# Binding a hydrophobic patch with an acidic rim on troponin C

A surface that mixes oily side chains with carboxylates makes competing demands: its partner must cover the nonpolar part without stranding the nearby charges away from water. A skeletal muscle-like troponin C from Gastropoda posed this problem for an 81-residue minibinder of three helices.

Target sequence: MALMQIDIEAEKKFKEIFRILDINTVGYIKNDELAAVIDRMKEEVGMKDEEVKQLVDDIDKNKDQKIQFNEFYKFMSETEDKETEEKLEQL

Starting binder: NAKERRKKAIKLYLDFKKNIEELMKKYPFSKEQRKYAEALIKISPIFSLAAIKSEKILKELEEWQERKFKRLVKIVKASNQ

Folding the sequences together gives this model.
């Protein structure tokens, strides 16, 4: 139960982020739209055009040019696995 | 205000990336530790995009970055002990 609760809190956070990025409220984020938003700030964050495209394409696992929440969640939660972090501490 | 929130969200990403990259120069990273650090750097700008629009998400981003950097430092120091 406690581990599920931690996962639920992470899921709520990333779902809120997803809703903010899904500006048309259609349940997915188009690759082009996300890239365009990043492009507006790319010079300030020091990202090249190729890096922006790669980042967005990495999120879109099934390559259909639409980022579903399950794909977004998997990408955003890659570093949230406590078991993985514990293994990284062990040599 | 929204203009200041944007500046802070961008600064948080740049500082986070710089701190991680400096840590990667200071300590040897295993392949798995490098993959973890690179994932943190990839996730942070997406988080920052939402933080531009939400003060709540901005606070959560700052807290997330602080936790992850401290965790990463602990991970690499334990590996080099």
């Amino acid at each position: 139960m406690a581990l599920m609760q931690i996962d639920i809190e992470a899921e709520k956070k990333f779902k809120e982020i997803f809703r903010i990025l899904d500006i048309n409220t259609v349940g997915y984020i188009k690759n082009d739209e996300l890239a365009a938003v990043i492009d507006r700030m790319k010079e300030e964050v020091g990202m090249k055009d190729e890096e922006v495209k790669q980042l967005v394409d990495d999120i879109d696992k099934n390559k259909d040019q639409k980022i579903q929440f399950n794909e977004f969640y998997k990408f955003m939660s890659e570093t949230e696995d406590k078991e993985t972090e514990e293994k990284l501490e062990q040599l | 205000n929204a203009k200041e929130r944007r500046k802070k969200a961008i600064k948080l990403y740049l500082d986070f990336k710089k701190n991680i990259e400096e840590l990667m120069k200071k300590y040897p990273f295993s392949k798995e530790q490098r993959k973890y650090a690179e994932a943190l750097i990839k996730i942070s700008p997406i988080f920052s995009l939402a933080a531009i629009k939400s003060e709540k998400i901005l606070k959560e981003l700052e807290e997330w970055q602080e936790r992850k950097f401290k965790r990463l430092v602990k991970i690499v120091k334990a590996s080099n002990q």

Every structure and binding outcome described here came from computation rather than experiment. Each candidate was compared with the parent, meaning the best design up to that point. Mutations always refer to the binder.

## R6M, Y13P and Q33N

In binder helix 1, R6 formed a salt bridge with target E44 and a hydrogen bond to the backbone of target R40, while Y13 lay against target V45. In helix 2, Q33 hydrogen-bonded to the backbone of target L88. With all three replaced, the candidate was predicted to underperform the parent badly. No reliable complex emerged. Proline may have disrupted helix 1, but the lost polar contacts could also have contributed.

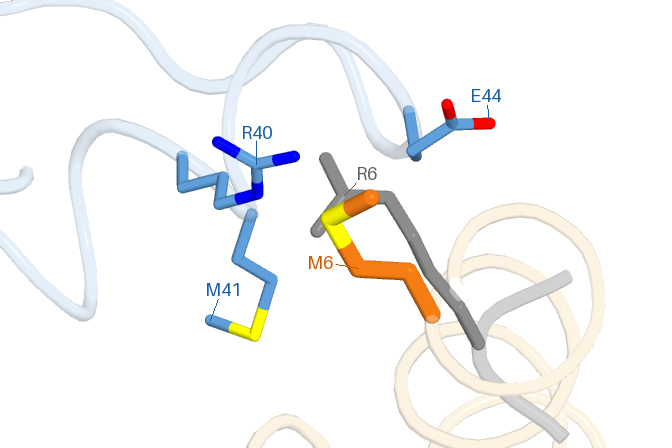
R6M beside target R40, M41 and E44, with the old side chain gray, the new one orange and target residues blue. Throughout, dashed lines are the polar contacts of just the one model drawn; only those that persist from model to model count as bonds in the text.

## R34K

Binder R34, in helix 2, had no lasting contact with the target. The lysine variant was expected to associate about as readily as the parent, which was retained. Lysine also stayed clear of the target, so the exchange preserved the charge and apparently disturbed little.

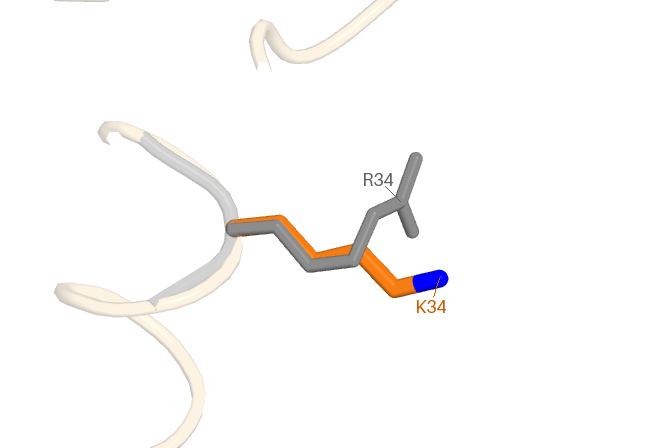
R34K, with no target residue near enough to be drawn.

## Q33N, L49N and R71L

Besides shortening Q33, this candidate altered binder L49, which nestled against target V37, I38 and M41, and R71 in helix 3, which paired with target E85 and E89. In the model, the mutations severely impaired binding, and the binder could not be placed with confidence. A polar amide among hydrophobic residues and a leucine facing carboxylates were both plausible causes.

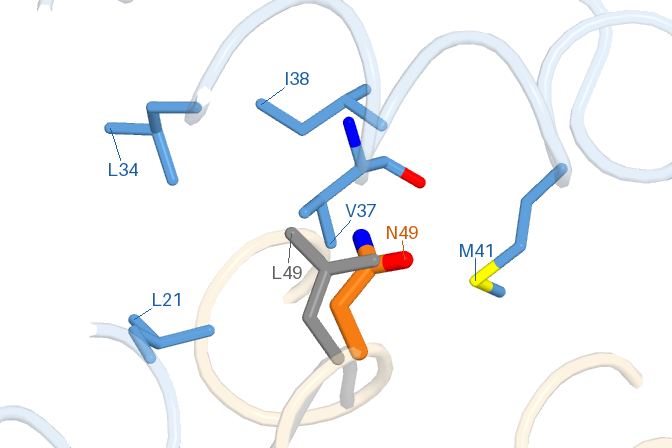
L49N among target L21, L34, V37, I38 and M41.

## I57M

Binder I57, in helix 3, rested against target E16 and I17. The methionine candidate was predicted to outperform the parent and took its place. Methionine touched the same residues, while an unfavorable approach between binder E60 and target E16 disappeared. The flexible, unbranched side chain may have let the helix settle more comfortably.

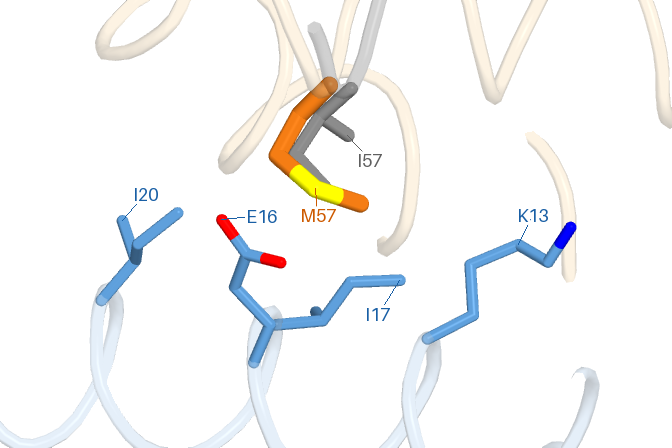
I57M with target K13, E16, I17 and I20.

## L14E and K56N

Binder L14, in helix 1, covered target V45, and K56, in helix 3, formed a salt bridge with target E16. The double mutant was expected to associate far less readily than the parent. Glutamate still lay against V45, asparagine scarcely reached E16, and binder F47 lost contact with target M76. Placing a charge on a nonpolar surface and removing an ion pair probably both carried a cost.

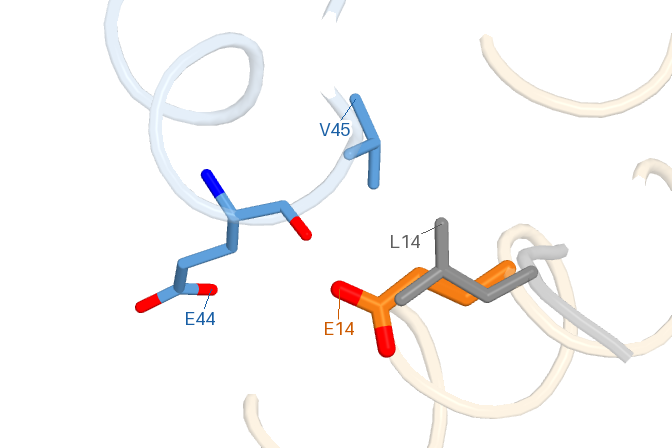
L14E beside target E44 and V45.

## I43M, P45R and L49W

All three positions lay in binder helix 2. I43 contacted target F75 and M76; P45 grazed target M41, M47 and L55; and L49 sat among target L21, V37, I38 and M41. Modeled binding deteriorated sharply, leaving no trustworthy arrangement of the chains. Tryptophan and arginine may have been too bulky for this hydrophobic region, although no mutation was tested separately.

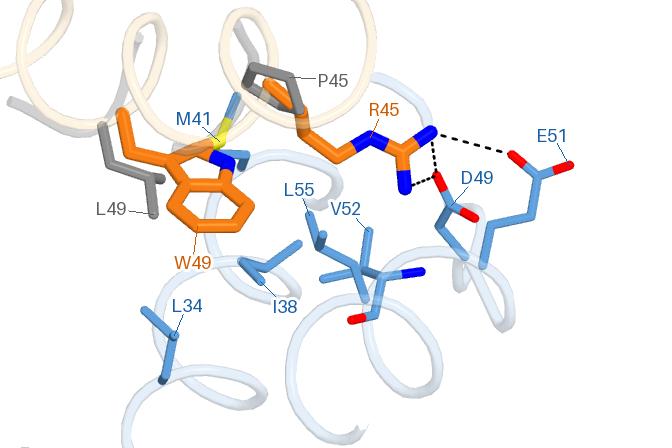
L49W and P45R near target L34, I38, M41, V52 and L55.

## A39G

Binder A39, in helix 2, made only glancing contact with target E78 and T79. The glycine candidate was predicted to fall far short of the parent. Glycine merely brushed T79, and binder I43 and F47 lost their contacts with target F75 and M76, respectively. Because glycine favors helices poorly, removing one methyl group may have loosened the whole segment.

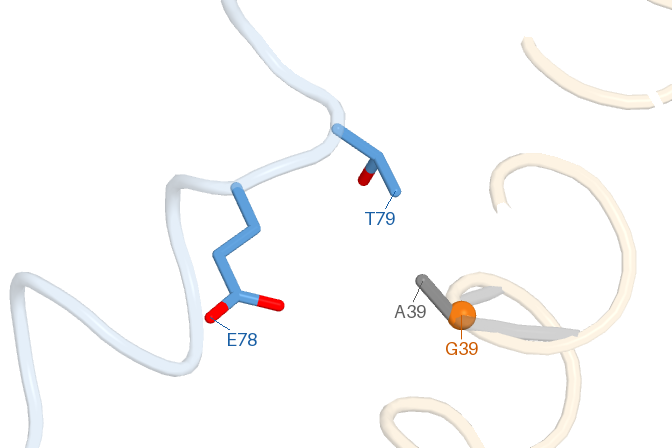
A39G beside target E78 and T79.

## Q33Y

Binder Q33 lay against target L88 and hydrogen-bonded to its backbone. The tyrosine variant was expected to associate less readily than the parent. The new ring only skimmed target E89, and neighboring binder Y36 lost its contacts with target E85 and L88, including a hydrogen bond. Glutamine's length and amide group apparently helped hold the target's C-terminal end in place.

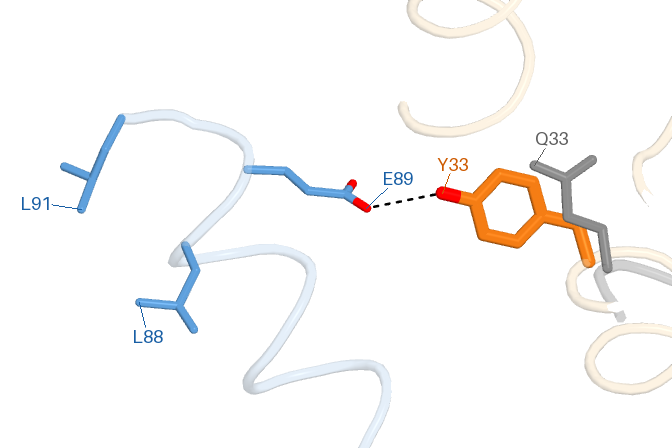
Q33Y near target L88, E89 and L91.

## A50R and W64F

Binder A50, in helix 2, fitted against target I17 and I20, while W64, in helix 3, hydrogen-bonded to target E80. Together the mutations greatly weakened predicted binding, and no dependable complex was found. Arginine probably crowded a nonpolar space suited to a methyl group, but phenylalanine also lacked tryptophan's hydrogen-bond donor.

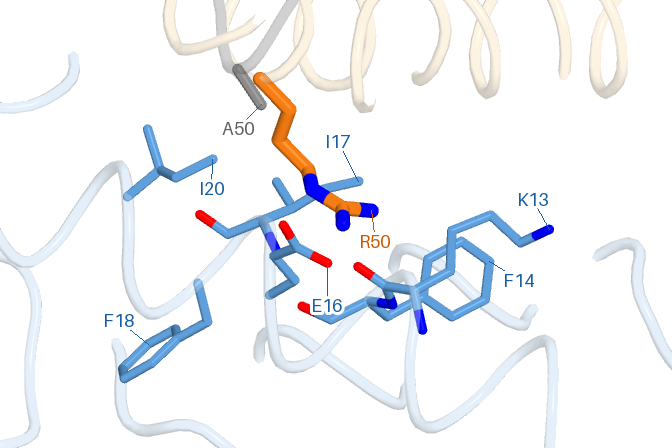
A50R laid onto the parent's pose, near target F14, I17, F18 and I20.

## E32R and K68V

Binder E32, in helix 2, lightly touched target L88. K68, in helix 3, paired with target E80 and E85 and hydrogen-bonded to the backbone of target T79. The candidate was computed to perform far below the parent, with its placement uncertain. Valine could replace none of lysine's polar interactions, a likely explanation, though E32R may have shared responsibility.

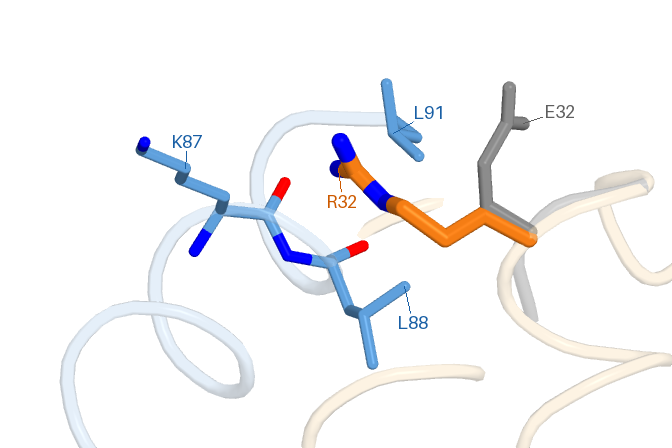
E32R superimposed on the parent's pose, near target K87, L88 and L91.

## L14Q

Here binder L14, the partner of target V45, was changed alone. The variant was expected to associate less readily than the parent. Glutamine exchanged the V45 contact for a hydrogen bond to the backbone of target E44, and binder F47 again lost target M76. Together with the glutamate candidate, this suggested that the position needed nonpolar character more than an added hydrogen bond.

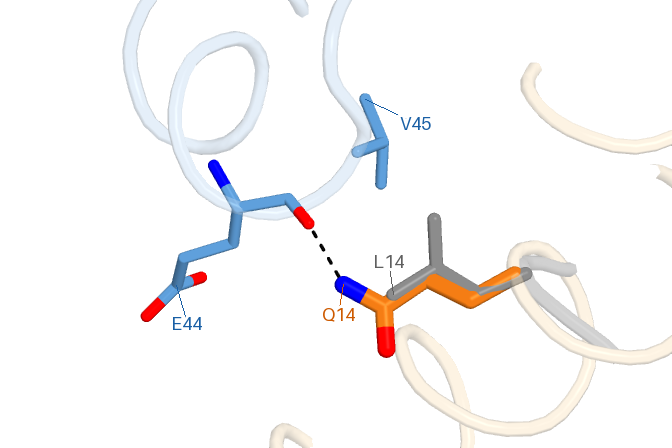
L14Q beside target E44 and V45.

## K35R, A39M and S44A

In binder helix 2, K35 and S44 made no persistent target contacts, and A39 just reached target E78 and T79. The combination enhanced modeled binding and became the parent. Methionine lay across target F75, E78 and T79, arginine brushed E78, and binder I46 gained contact with F75. A44 stayed off the interface. Fuller coverage by methionine was an attractive explanation, but alanine's preference for helices or the new arginine could also have helped.

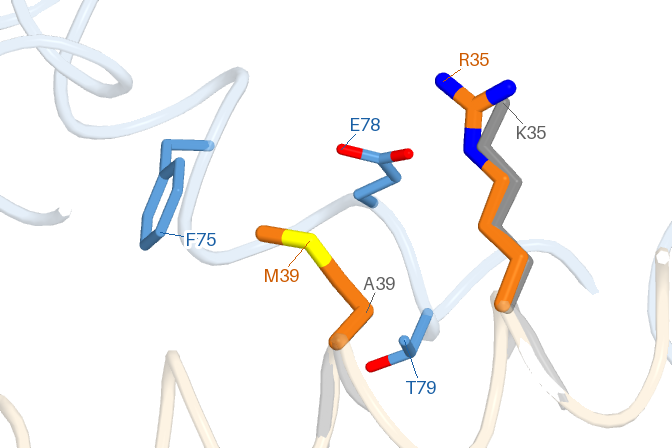
A39M and K35R near target F75, E78 and T79.

## P28N and S48M

Neither binder P28, in a loop, nor S48, in helix 2, consistently touched the target. The candidate was predicted to outperform the parent, and both mutations were carried forward. N28 remained out of contact, whereas M48 settled against target M41 and V45, and binder I52 also reached M41.

The added nonpolar coverage probably outweighed several losses: binder R6 gave up its hydrogen bond to target R40, and binder I46 and L49 left target F75 and M41, respectively. A contribution from the loop could not be excluded.

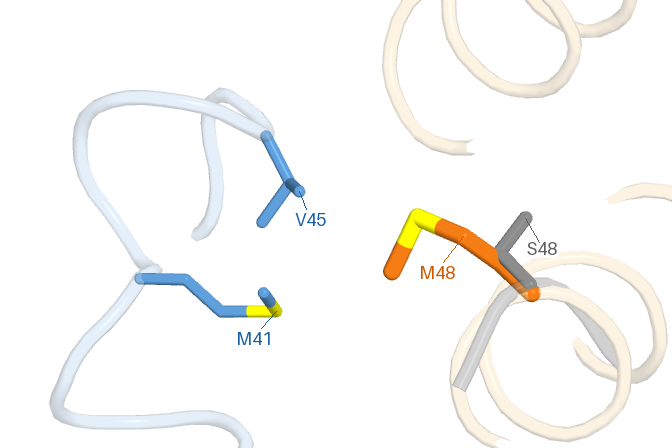
S48M beside target M41 and V45.

## M39Q and M57I

Binder M39 covered target F75, E78 and T79, and M57 met target E16 and I17. This variant was expected to associate about as readily as the parent, and was set aside. Glutamine still lay along E78 and T79, adding hydrogen bonds to E78 and the F75 backbone, while isoleucine kept methionine's partners. Position 39 thus seemed to accept a long polar side chain. Since methionine had earlier been favored at 57, opposing effects may have canceled.

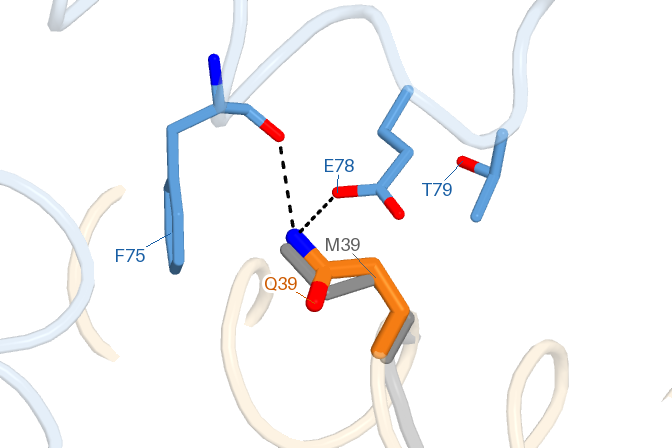
M39Q with target F75, E78 and T79.

## I43H and K53L

In binder helix 2, I43 sat against target F75, M76 and T79, and K53 lay along target I20. The mutations impaired modeled binding. Histidine kept those neighbors and hydrogen-bonded to target E78 and the F75 backbone; leucine still touched I20. Some nonpolar contacts appeared elsewhere, but binder R35 lost its salt bridge to E78, and binder E32 and Q33 lost their contact with target L91 and hydrogen bond to target L88, respectively. Histidine may have competed for E78, although K53L could also have been responsible.

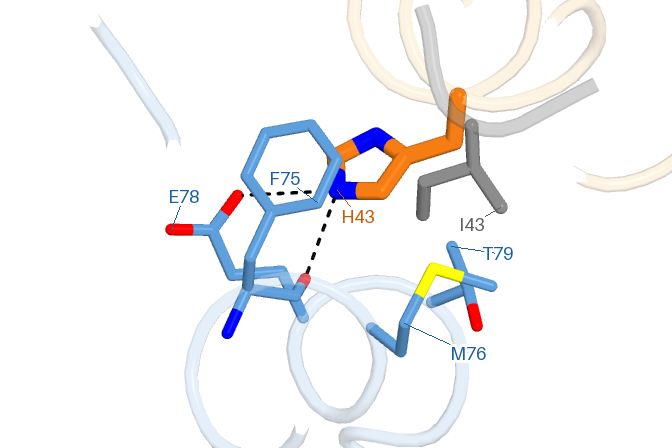
I43H among target F75, M76, E78 and T79.

## E60K

Binder E60, in helix 3, formed a salt bridge with target K13. The lysine candidate was predicted to underperform the parent by a wide margin, and yielded no credible complex. Reversing the charge presumably turned attraction into repulsion: despite the target's overall acidity, this spot was basic.

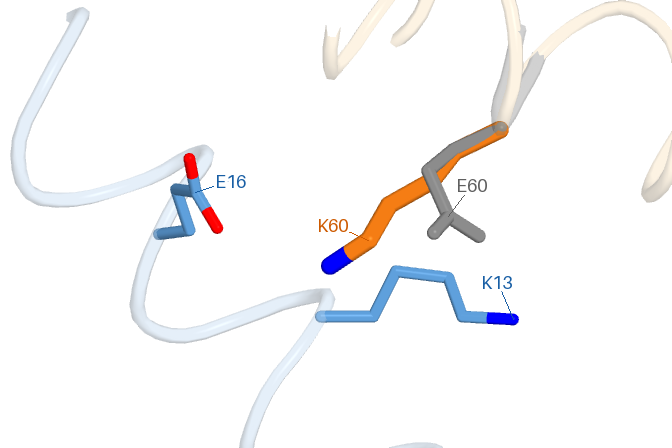
E60K laid onto the parent's pose, near target K13 and E16.

## R71K

Binder R71 bridged target E85 and E89. The lysine variant was expected to associate about as readily as the parent and was not adopted. Lysine kept the E89 salt bridge and lay against E85 without pairing with it. A long, positive side chain apparently sufficed.

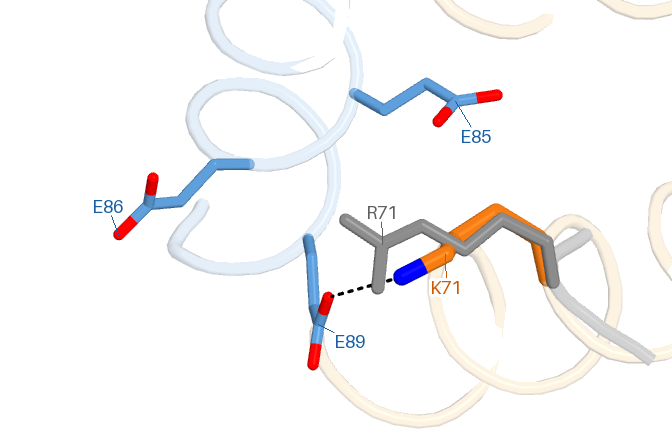
R71K near target E85, E86 and E89.

## R67Y and A78P

In binder helix 3, R67 paired with target E80 but also approached the like charge of target K13, while A78 grazed target E89. Modeled binding was essentially unaffected, and the parent stayed. Tyrosine only brushed target E85, and proline made no lasting contact. Losing an attraction and a repulsion together may have balanced out, while proline so near the chain's end probably disturbed little.

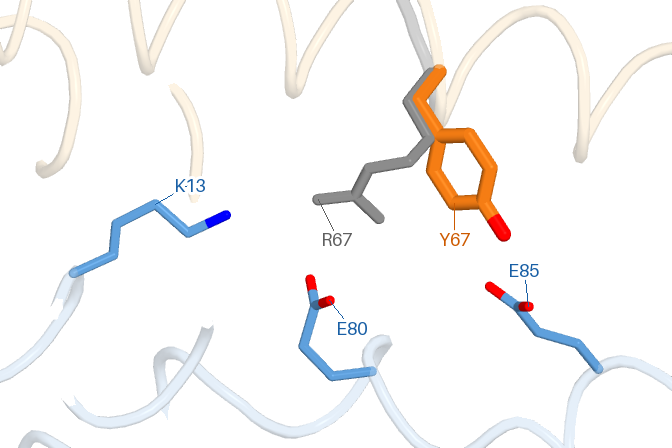
R67Y near target K13, E80 and E85.

## K68E

Binder K68 engaged target E80, E85 and the T79 backbone. The glutamate candidate was predicted to perform much worse than the parent. Glutamate made no stable target contact, and binder E32, Q33 and R35 lost interactions with target L91, L88 and E78, respectively. New nonpolar contacts elsewhere did not compensate. Repulsion from the acidic cluster was the likely cause and, as the valine candidate had suggested, this position seemed to need its positive charge.

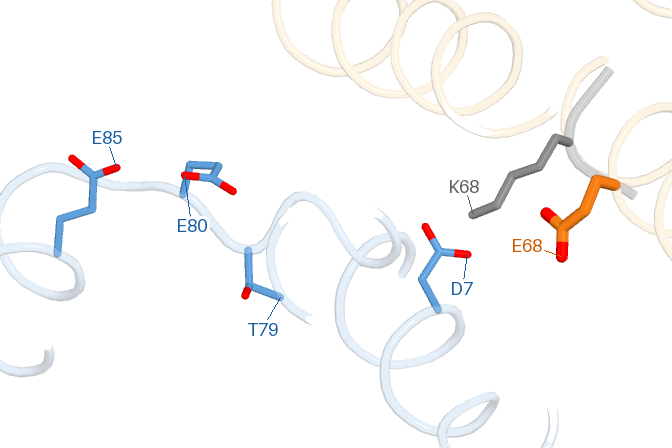
K68E near target D7, T79, E80 and E85.

## The resulting design

The best design overall was the candidate that introduced P28N and S48M, which also carried I57M, K35R, A39M and S44A. It was predicted to bind far better than the starting binder, with a confidently modeled interface.

Final binder: NAKERRKKAIKLYLDFKKNIEELMKKYNFSKEQRRYAEMLIKIAPIFMLAAIKSEKMLKELEEWQERKFKRLVKIVKASNQ

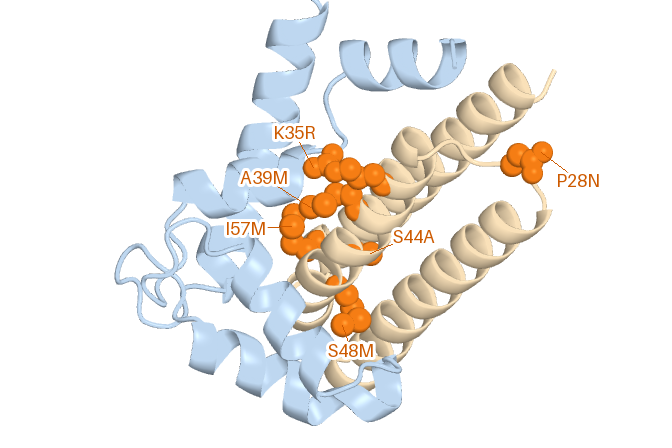
The whole final complex, with the target pale blue, the binder pale orange and side chains that differ from the start shown as orange spheres.

## What the target asked of a binder

The predictions favored a nonpolar core along binder helix 2. I43, I46 and F47 met the surface around target F75 and M76, L49 met target L21, V37 and I38, and small A50 fitted against target I17 and I20. Support for these positions came from contacts and combined mutations rather than isolated changes. Around the core, the favored designs had leucine at 14 against target V45, methionine at 48 and 57, and a long side chain, methionine or glutamine, at 39.

At the rim, the predictions favored matching each local charge: lysine at binder position 68 for target E80 and E85, arginine or lysine at 71 for target E89, glutamate at 60 for target K13 and, less certainly, lysine at 56 for target E16. Glutamine at 33 suited the backbone of target L88.

They disfavored charge reversal at 60 or 68, glycine at 39, tyrosine at 33 and polar residues at 14. Candidates that put bulky or polar groups into the core also fared poorly, and new hydrogen bonds did not by themselves improve predicted binding.